Substitutions in a minibinder against the sigma factor RpoE

The target was RpoE from Planctomycetia, a sigma factor of the kind that directs bacterial RNA polymerase to promoters. The sequence used may represent one domain of the protein.

Target sequence: MDTTSVSLLRRLQQPHEETAWQRFVDLYAPLVFHWGKRQGLRVEDAADLVQEVMATLVEKLPQFQYDPQRRFRGWLRTITRSKANDLHRRNKALPQTGQEQSLQNVSAAEGDLFEEAEYGRFLIRQAMMLSQTEFPPHYWQASWKQIVEGLSVAQTARDLNISPTAVRVAKYRVLNHLRNELEGLLE

Starting binder, 69 residues: MDDDDDSSSGSRRRRLAWLKRNARLLIPILPRIARWLRKIAGGDVSSEWSSVFRRFLSRISRLLDLLLS

Computed backbone of the complex, before any changes:
């Protein structure tokens, strides 16, 4: 069922969507891993977190219901925090300094990849990296320079030797495509 | 004093049922996670990254043991 919209979330909720799940892992494994690292998890535990979250989502995501009051980002954050807390409780049995309790407090006060504009920027960047071959090279390059590298339209146009109008059109088309793919996931 | 043994046996049965229901979706996901982990490790053979891959393989091995039981 991809006749009018190619939403990744809708594909994940349909049977026989192996490719959709691979895409989802490619998008979200980095998010969960780096979120875990920002919460103070060691590399080993952040990798375990990715595995635990993805396994949980295989079970729960097909039953996720769209609700204006229950957004995917918040729902996923709750699951991710629950698994991270399980990992912290497991590590509490090891000989550790009191810094792990302090790290949890600091992590709760510091940047959360599930909050603010960081979540959207992170996912758009990942989706662009994964979609490079889906666009004409100039469209992708113009979009990357503007969105990821932060270059102005004028600088991008000069760097690529194309018109400023072409630079603006490229960004619009790439972002519109990515927003359609990520429908329901960015919120 | 050790009256809390029900969760270990029940937990195994619940994980086996879950694995059987979801095996079709788990199979493409686990290798994908492994591939991504190798990519970000970048060939780093530090004790941290060695531990990552040892833990991952142990988890897979344990899941397979549950499926075969």
């Amino acid at each position: 069922m991809d006749t009018t919209s190619v939403s990744l979330l809708r594909r994940l909720q349909q049977p026989h969507e192996e490719t959709a799940w691979q895409r989802f892992v490619d998008l979200y494994a980095p998010l969960v891993f780096h979120w875990g690292k920002r919460q103070g998890l060691r590399v080993e535990d952040a990798a375990d977190l990715v595995q635990e979250v993805m396994a949980t989502l295989v079970e729960k995501l097909p039953q996720f219901q769209y609700d204006p009051q229950r957004r995917f980002r918040g729902w996923l954050r709750t699951i991710t925090r629950s698994k991270a807390n399980d990992l912290h409780r497991r590590n509490k049995a090891l000989p550790q300094t009191g810094q792990e309790q302090s790290l949890q407090n600091v992590s709760a006060a510091e940047g959360d990849l599930f909050e603010e504009a960081e979540y959207g920027r992170f996912l758009i960047r990942q989706a662009m990296m994964l979609s490079q071959t889906e666009f004409p090279p100039h469209y992708w390059q113009a979009s990357w320079k503007q969105i990821v590298e932060g270059l102005s339209v004028a600088q991008t146009a000069r760097d690529l030797n194309i018109s400023p109008t072409a630079v603006r059109v490229a960004k619009y088309r790439v972002l519109n495509h990515l927003r359609n793919e990520l429908e329901g996931l960015l919120e | 004093m050790d009256d809390d043994d029900d969760s270990s046996s029940g937990s195994r049965r619940r994980r086996l049922a879950w694995l059987k229901r979801n095996a079709r979706l788990l199979i493409p996901i686990l290798p994908r996670i492994a591939r991504w982990l190798r990519k970000i490790a970048g060939g780093d053979v530090s004790s941290e990254w060695s531990s990552v891959f040892r833990r991952f393989l142990s988890r897979i091995s344990r899941l397979l043991d549950l499926l075969l039981s």

The site was a helical surface where hydrophobic target residues such as Trp21, Val25, Phe33, Val43, Ala47 and Val58 lay among the acidic Asp26, Glu44, Asp48 and Glu59. The binder's first helix covered much of this surface, while its second lay along the target stretch from Val43 to Glu52. All structures and binding outcomes here were computed, not measured. Each variant was made from the current lead, the best design up to that point, and compared with it.

1. Per the model, Pro28Lys/Leu37Val/Glu48Asp/Arg59Val probably impaired recognition of the target. Binder Arg59, in the second helix, had formed salt bridges with target Asp48 and Glu52 and a hydrogen bond to Gln51, none of which valine could supply. Binder position 28 also lost touch with target Gln22, and the binder shifted on the site. The missing polar bonds were a plausible cause, though no substitution was tested alone. The starting design remained the lead.

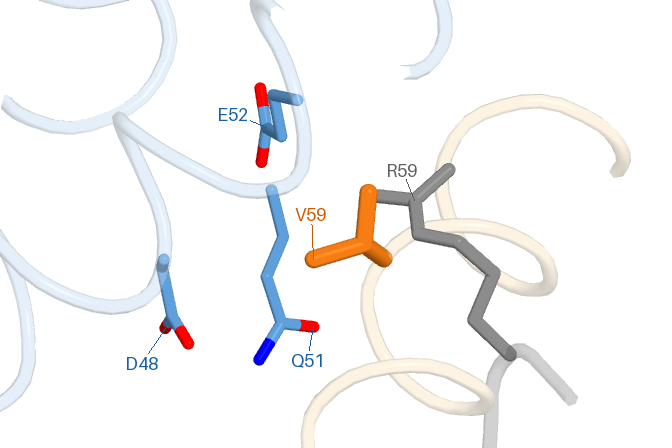
Arg59Val near target Asp48, Gln51 and Glu52, with the old side chain gray, the new one orange and target residues blue. In every panel, a dashed line is a polar contact in that particular model; the description keeps to bonds found in a majority of the models.

2. By the model's reckoning, the Leu25Val/Pro28Glu/Ser51Asp/Phe56Asp variant was a much weaker binder than the current lead. It could not be placed reliably, so its contacts were unknown. Binder Leu25 had rested against target Trp21 and Val58, and binder Phe56 against target Gln51. Shrinking both while adding negative charge near an acidic surface may have caused the drop.

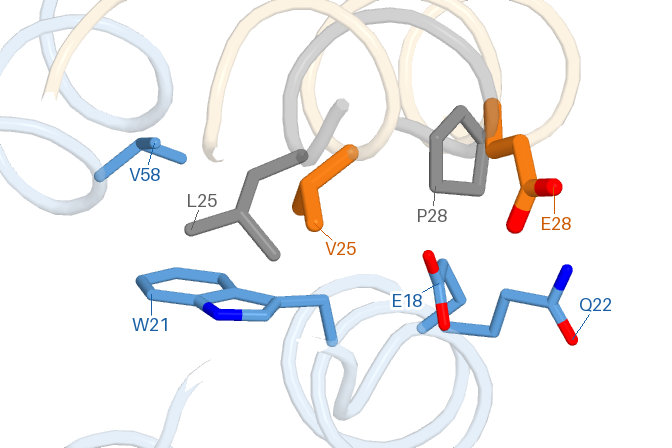
Leu25Val and Pro28Glu with target Glu18, Trp21, Gln22 and Val58.

3. The Pro28Val/Trp36Arg variant was predicted to bind the target better and became the current lead. Binder Val28 kept proline's contacts with target Glu18 and Gln22, and its backbone NH, which proline lacks, may have steadied the first helix. Binder Arg36 gave up tryptophan's contacts with target Pro30 and Phe33, kept Ala29, and brought a positive charge beside Asp26. Either substitution could have supplied the gain, which came despite the loss of salt bridges to target Asp45 and Glu52.

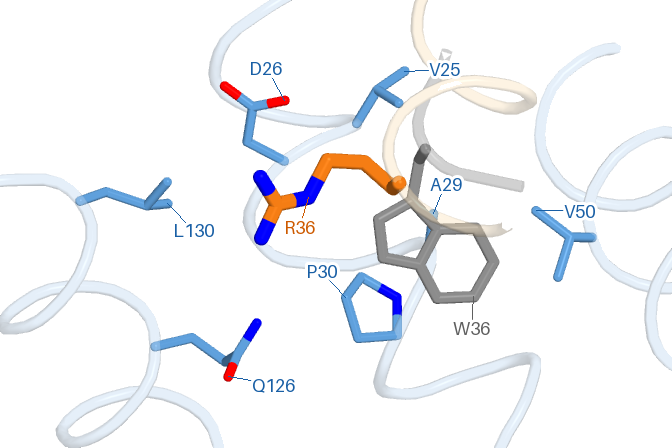
Trp36Arg with target Val25, Asp26, Ala29 and Pro30.

4. Applied to the current lead, Arg36Gln/Val52Ala/Phe56Ile/Leu67Met strongly disfavored predicted binding. No dependable complex emerged. In the lead, binder Val52 had nestled among target Val43, Glu44 and Ala47, a space that alanine would fill less well. However, binder positions 36 and 56 also faced the target, so the cause could not be singled out.

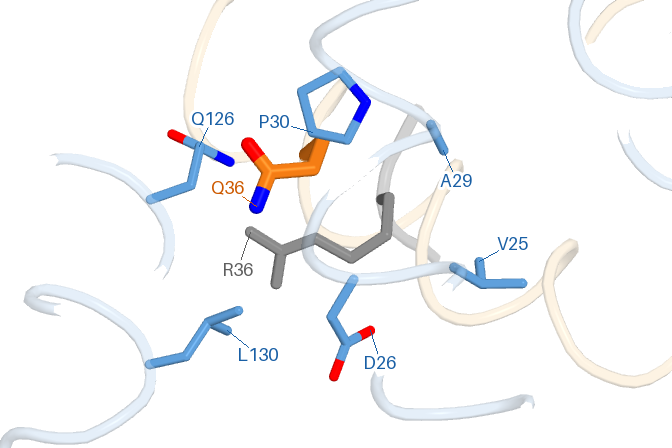
Arg36Gln with target Val25, Asp26, Ala29 and Pro30.

5. After Arg24His/Val28Tyr/Glu48His/Ser51Asn, the binder showed a large loss in predicted affinity relative to the current lead. It moved on the target, and none of the new side chains held a lasting contact. Binder Val28 had touched target Glu18 and Gln22, and binder Glu48 had touched target Glu44, so both helices lost packing. Tyrosine's bulk was one possible reason.

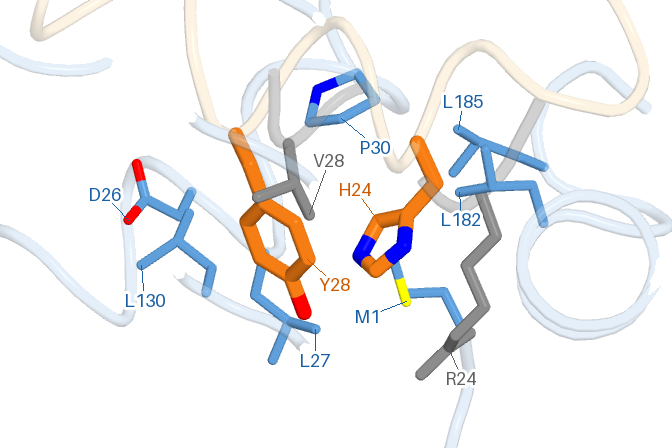
Val28Tyr and Arg24His with target Asp26, Leu27, Pro30 and Leu130.

6. Per the model, Asp2Ser/Ile29Val/Ile40Tyr/Glu48Asn probably impaired recognition severely. Binder Val29 still met target Trp21 and Val25, while binder Tyr40 kept target Pro30 and Phe33 and also reached Phe122. Target Glu44 lost most of its contact with binder position 48, along with a hydrogen bond from binder Arg55 to its backbone. These modest changes did not readily explain so large a drop.

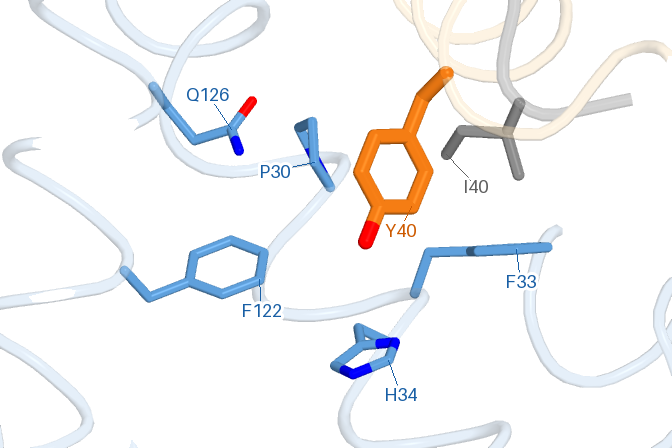
Ile40Tyr with target Pro30, Phe33, His34 and Phe122.

7. By the model's reckoning, the Trp18Tyr/Ile33Thr/Leu37Met/Arg59Lys variant was a far weaker binder than the current lead. Its position on the target was uncertain. Binder Ile33 had sat at the heart of the interface against target Val25, Val50, Gln51 and Met54, with binder Leu37 alongside on target Phe33 and Ala47. A smaller, polar threonine probably suited this largely hydrophobic patch poorly, although every substitution here altered a contact residue.

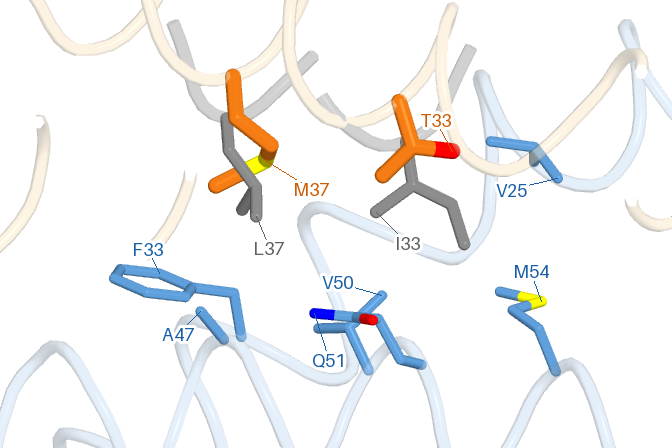
Ile33Thr and Leu37Met with target Val25, Phe33, Ala47, Val50, Gln51 and Met54.

8. The Glu48Pro/Val52Ala variant was predicted to bind much worse. The model found no convincing arrangement for the complex. Both substitutions lay in the second helix, facing the target around Glu44. Proline might have disturbed that helix, or alanine might have left too little side chain to grip target Val43 and Ala47.

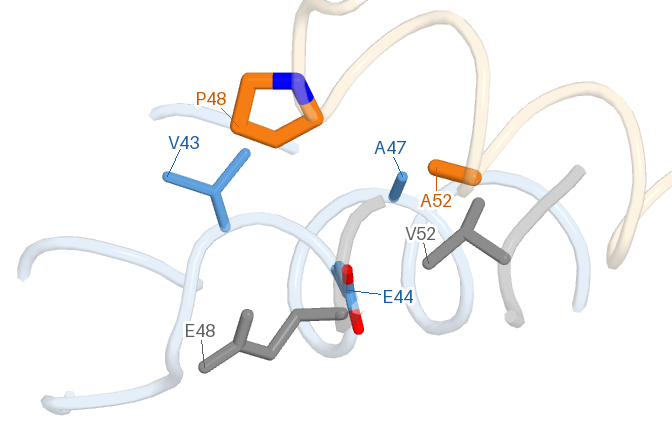
Val52Ala and Glu48Pro with target Val43, Glu44 and Ala47.

9. Applied to the current lead, Arg35Glu/Glu48Pro was roughly neutral for computed binding and was not kept. Binder position 35 had no stable target contact before or after, and binder Pro48 lay against target Val43 and Glu44. Since proline was tolerated here, Val52Ala became the likelier cause of the loss in variant 8, and a suspect in variant 4.

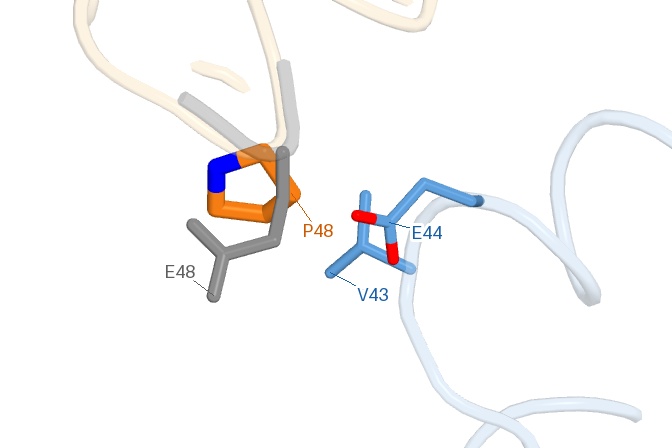
Glu48Pro with target Val43 and Glu44.

10. After Asp2Ser/Asp4Ala/Ser11Gly/Arg36Gln, predicted affinity was about level with that of the current lead, which stayed in place. The substitutions near the binder's N terminus did not engage the target. Binder Gln36 preserved arginine's packing against target Asp26 and Ala29 and hydrogen-bonded to Asp26, suggesting that a neutral polar side chain could serve there too.

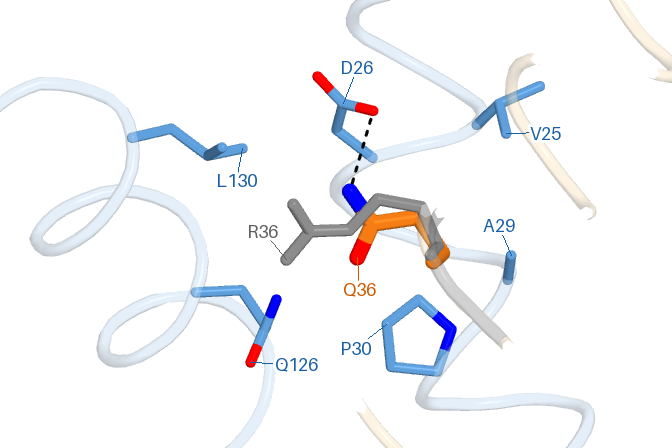
Arg36Gln beside target Asp26, Ala29 and Pro30.

11. Per the model, Ser8Thr/Arg36Gln probably left recognition intact, and the lead was unchanged. Binder position 8, in the N-terminal loop, held no lasting contact, while Gln36 again hydrogen-bonded to target Asp26. Glutamine was therefore unlikely to explain variant 4 by itself. The bond from binder Arg55 to the target Glu44 backbone disappeared without evident cost, making it a poor explanation for variant 6.

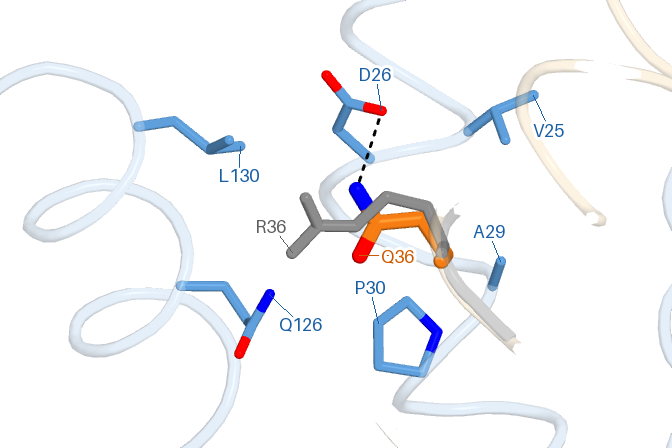
Arg36Gln among target Val25, Asp26 and Ala29.

12. By the model's reckoning, the Met1Phe/Ser11Gly/Trp18Phe/Phe56Ile variant was a stronger binder than the current lead, and replaced it. Where methionine had found no stable partner, binder Phe1 lay against target Gln51 and Ala55 and made a backbone hydrogen bond to Glu52. Binder Phe18 retained target Ala55 and Glu59 but lost Val58, and binder Ile56 retained target Gln51. Binder Arg36 also gained a salt bridge to target Asp26. The new N-terminal contacts may have helped, but the credit belonged to the substitutions as a group.

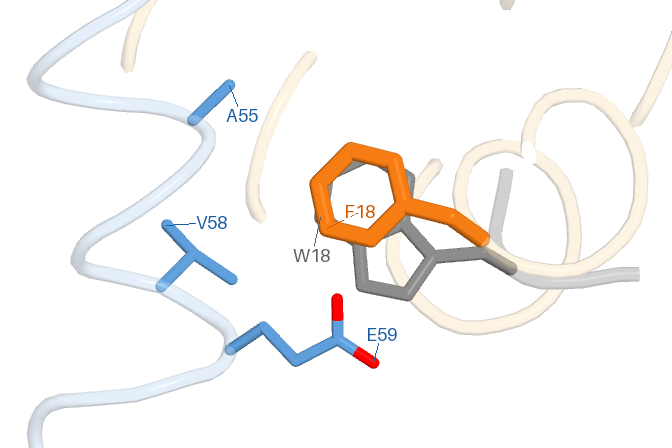
Trp18Phe with target Ala55, Val58 and Glu59.

13. The Asp4Ala/Ser51Thr variant was predicted to bind about equally well and was not carried forward. Binder Thr51 leaned on target Glu44, which serine had only grazed, while binder position 4 remained unengaged. Extra packing at this edge of the interface apparently added little.

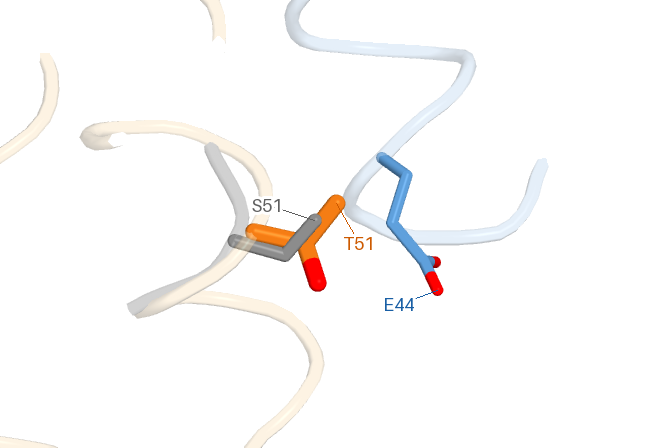
Ser51Thr with target Glu44.

14. Applied to the current lead, Arg21Lys/Ala34Glu left modelled binding about the same and was not adopted. In the first helix, binder Lys21 did not maintain arginine's salt bridge with target Glu59, and position 34 had no regular partner in either form. That bridge seemed dispensable, as is common for charge pairs exposed to water.

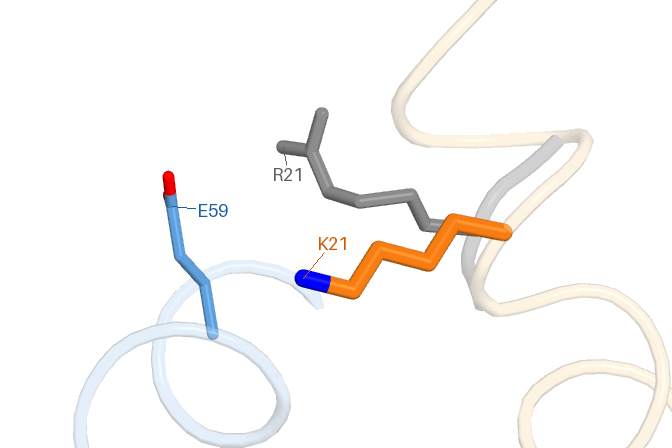
Arg21Lys with target Glu59.

15. After Asn22Trp/Leu37Ile/Glu48Asn/Arg55His, the binder showed a large loss in predicted affinity. Binder Trp22 and Ile37 gained contacts with target Glu59 and Val50, respectively. However, the shorter, mostly neutral His55 lost arginine's salt bridge to target Asp48, the binder shifted, and its Phe1 came away from the target. Those losses plausibly outweighed the added packing and new salt bridges to target Glu17 and Glu18.

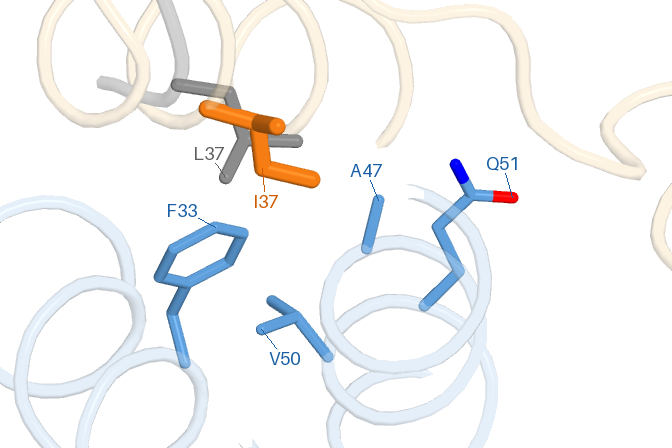
Leu37Ile with target Phe33, Ala47, Val50 and Gln51.

The best design was variant 12, which carried Met1Phe/Ser11Gly/Trp18Phe/Pro28Val/Trp36Arg/Phe56Ile relative to the starting binder and was predicted to bind far better than it.

Final sequence: FDDDDDSSSGGRRRRLAFLKRNARLLIVILPRIARRLRKIAGGDVSSEWSSVFRRILSRISRLLDLLLS

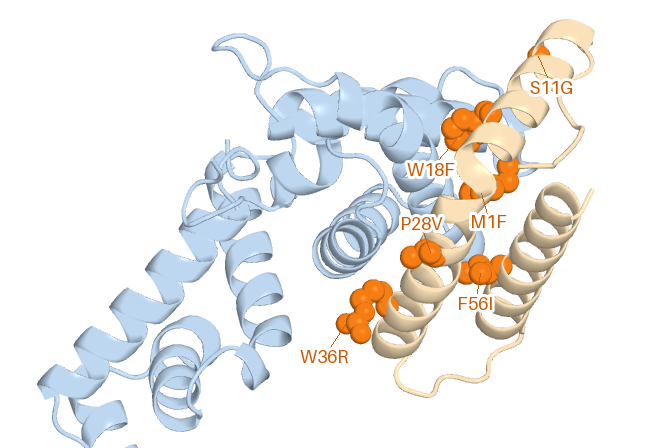
The whole final complex, with the target pale blue, the binder pale orange and side chains that differ from the start as orange spheres.

Overall, the predictions favored a hydrophobic helical face bordered by partners for the target's acidic residues. On the binder's first helix, Leu25, Ile29, Ile33, Leu37 and Ile40 covered the patch formed by target Trp21, Val25, Phe33, Ala47, Met54 and Val58. On the second, Val52 had the clearest support as a side chain to preserve, filling the space by target Val43 and Ala47. The favored design also had phenylalanines at binder positions 1 and 18, near target Ala55, and branched hydrophobic residues at 28 and 56, although none was tested alone.

For polar contacts, the predictions favored arginine or glutamine at binder position 36, facing target Asp26, and arginines at 55 and 59, facing target Asp48. They disfavored combinations that shrank the aliphatic residues at binder positions 25, 29, 33, 37 or 52, removed Arg55 or Arg59, or placed several acidic side chains against this already acidic site.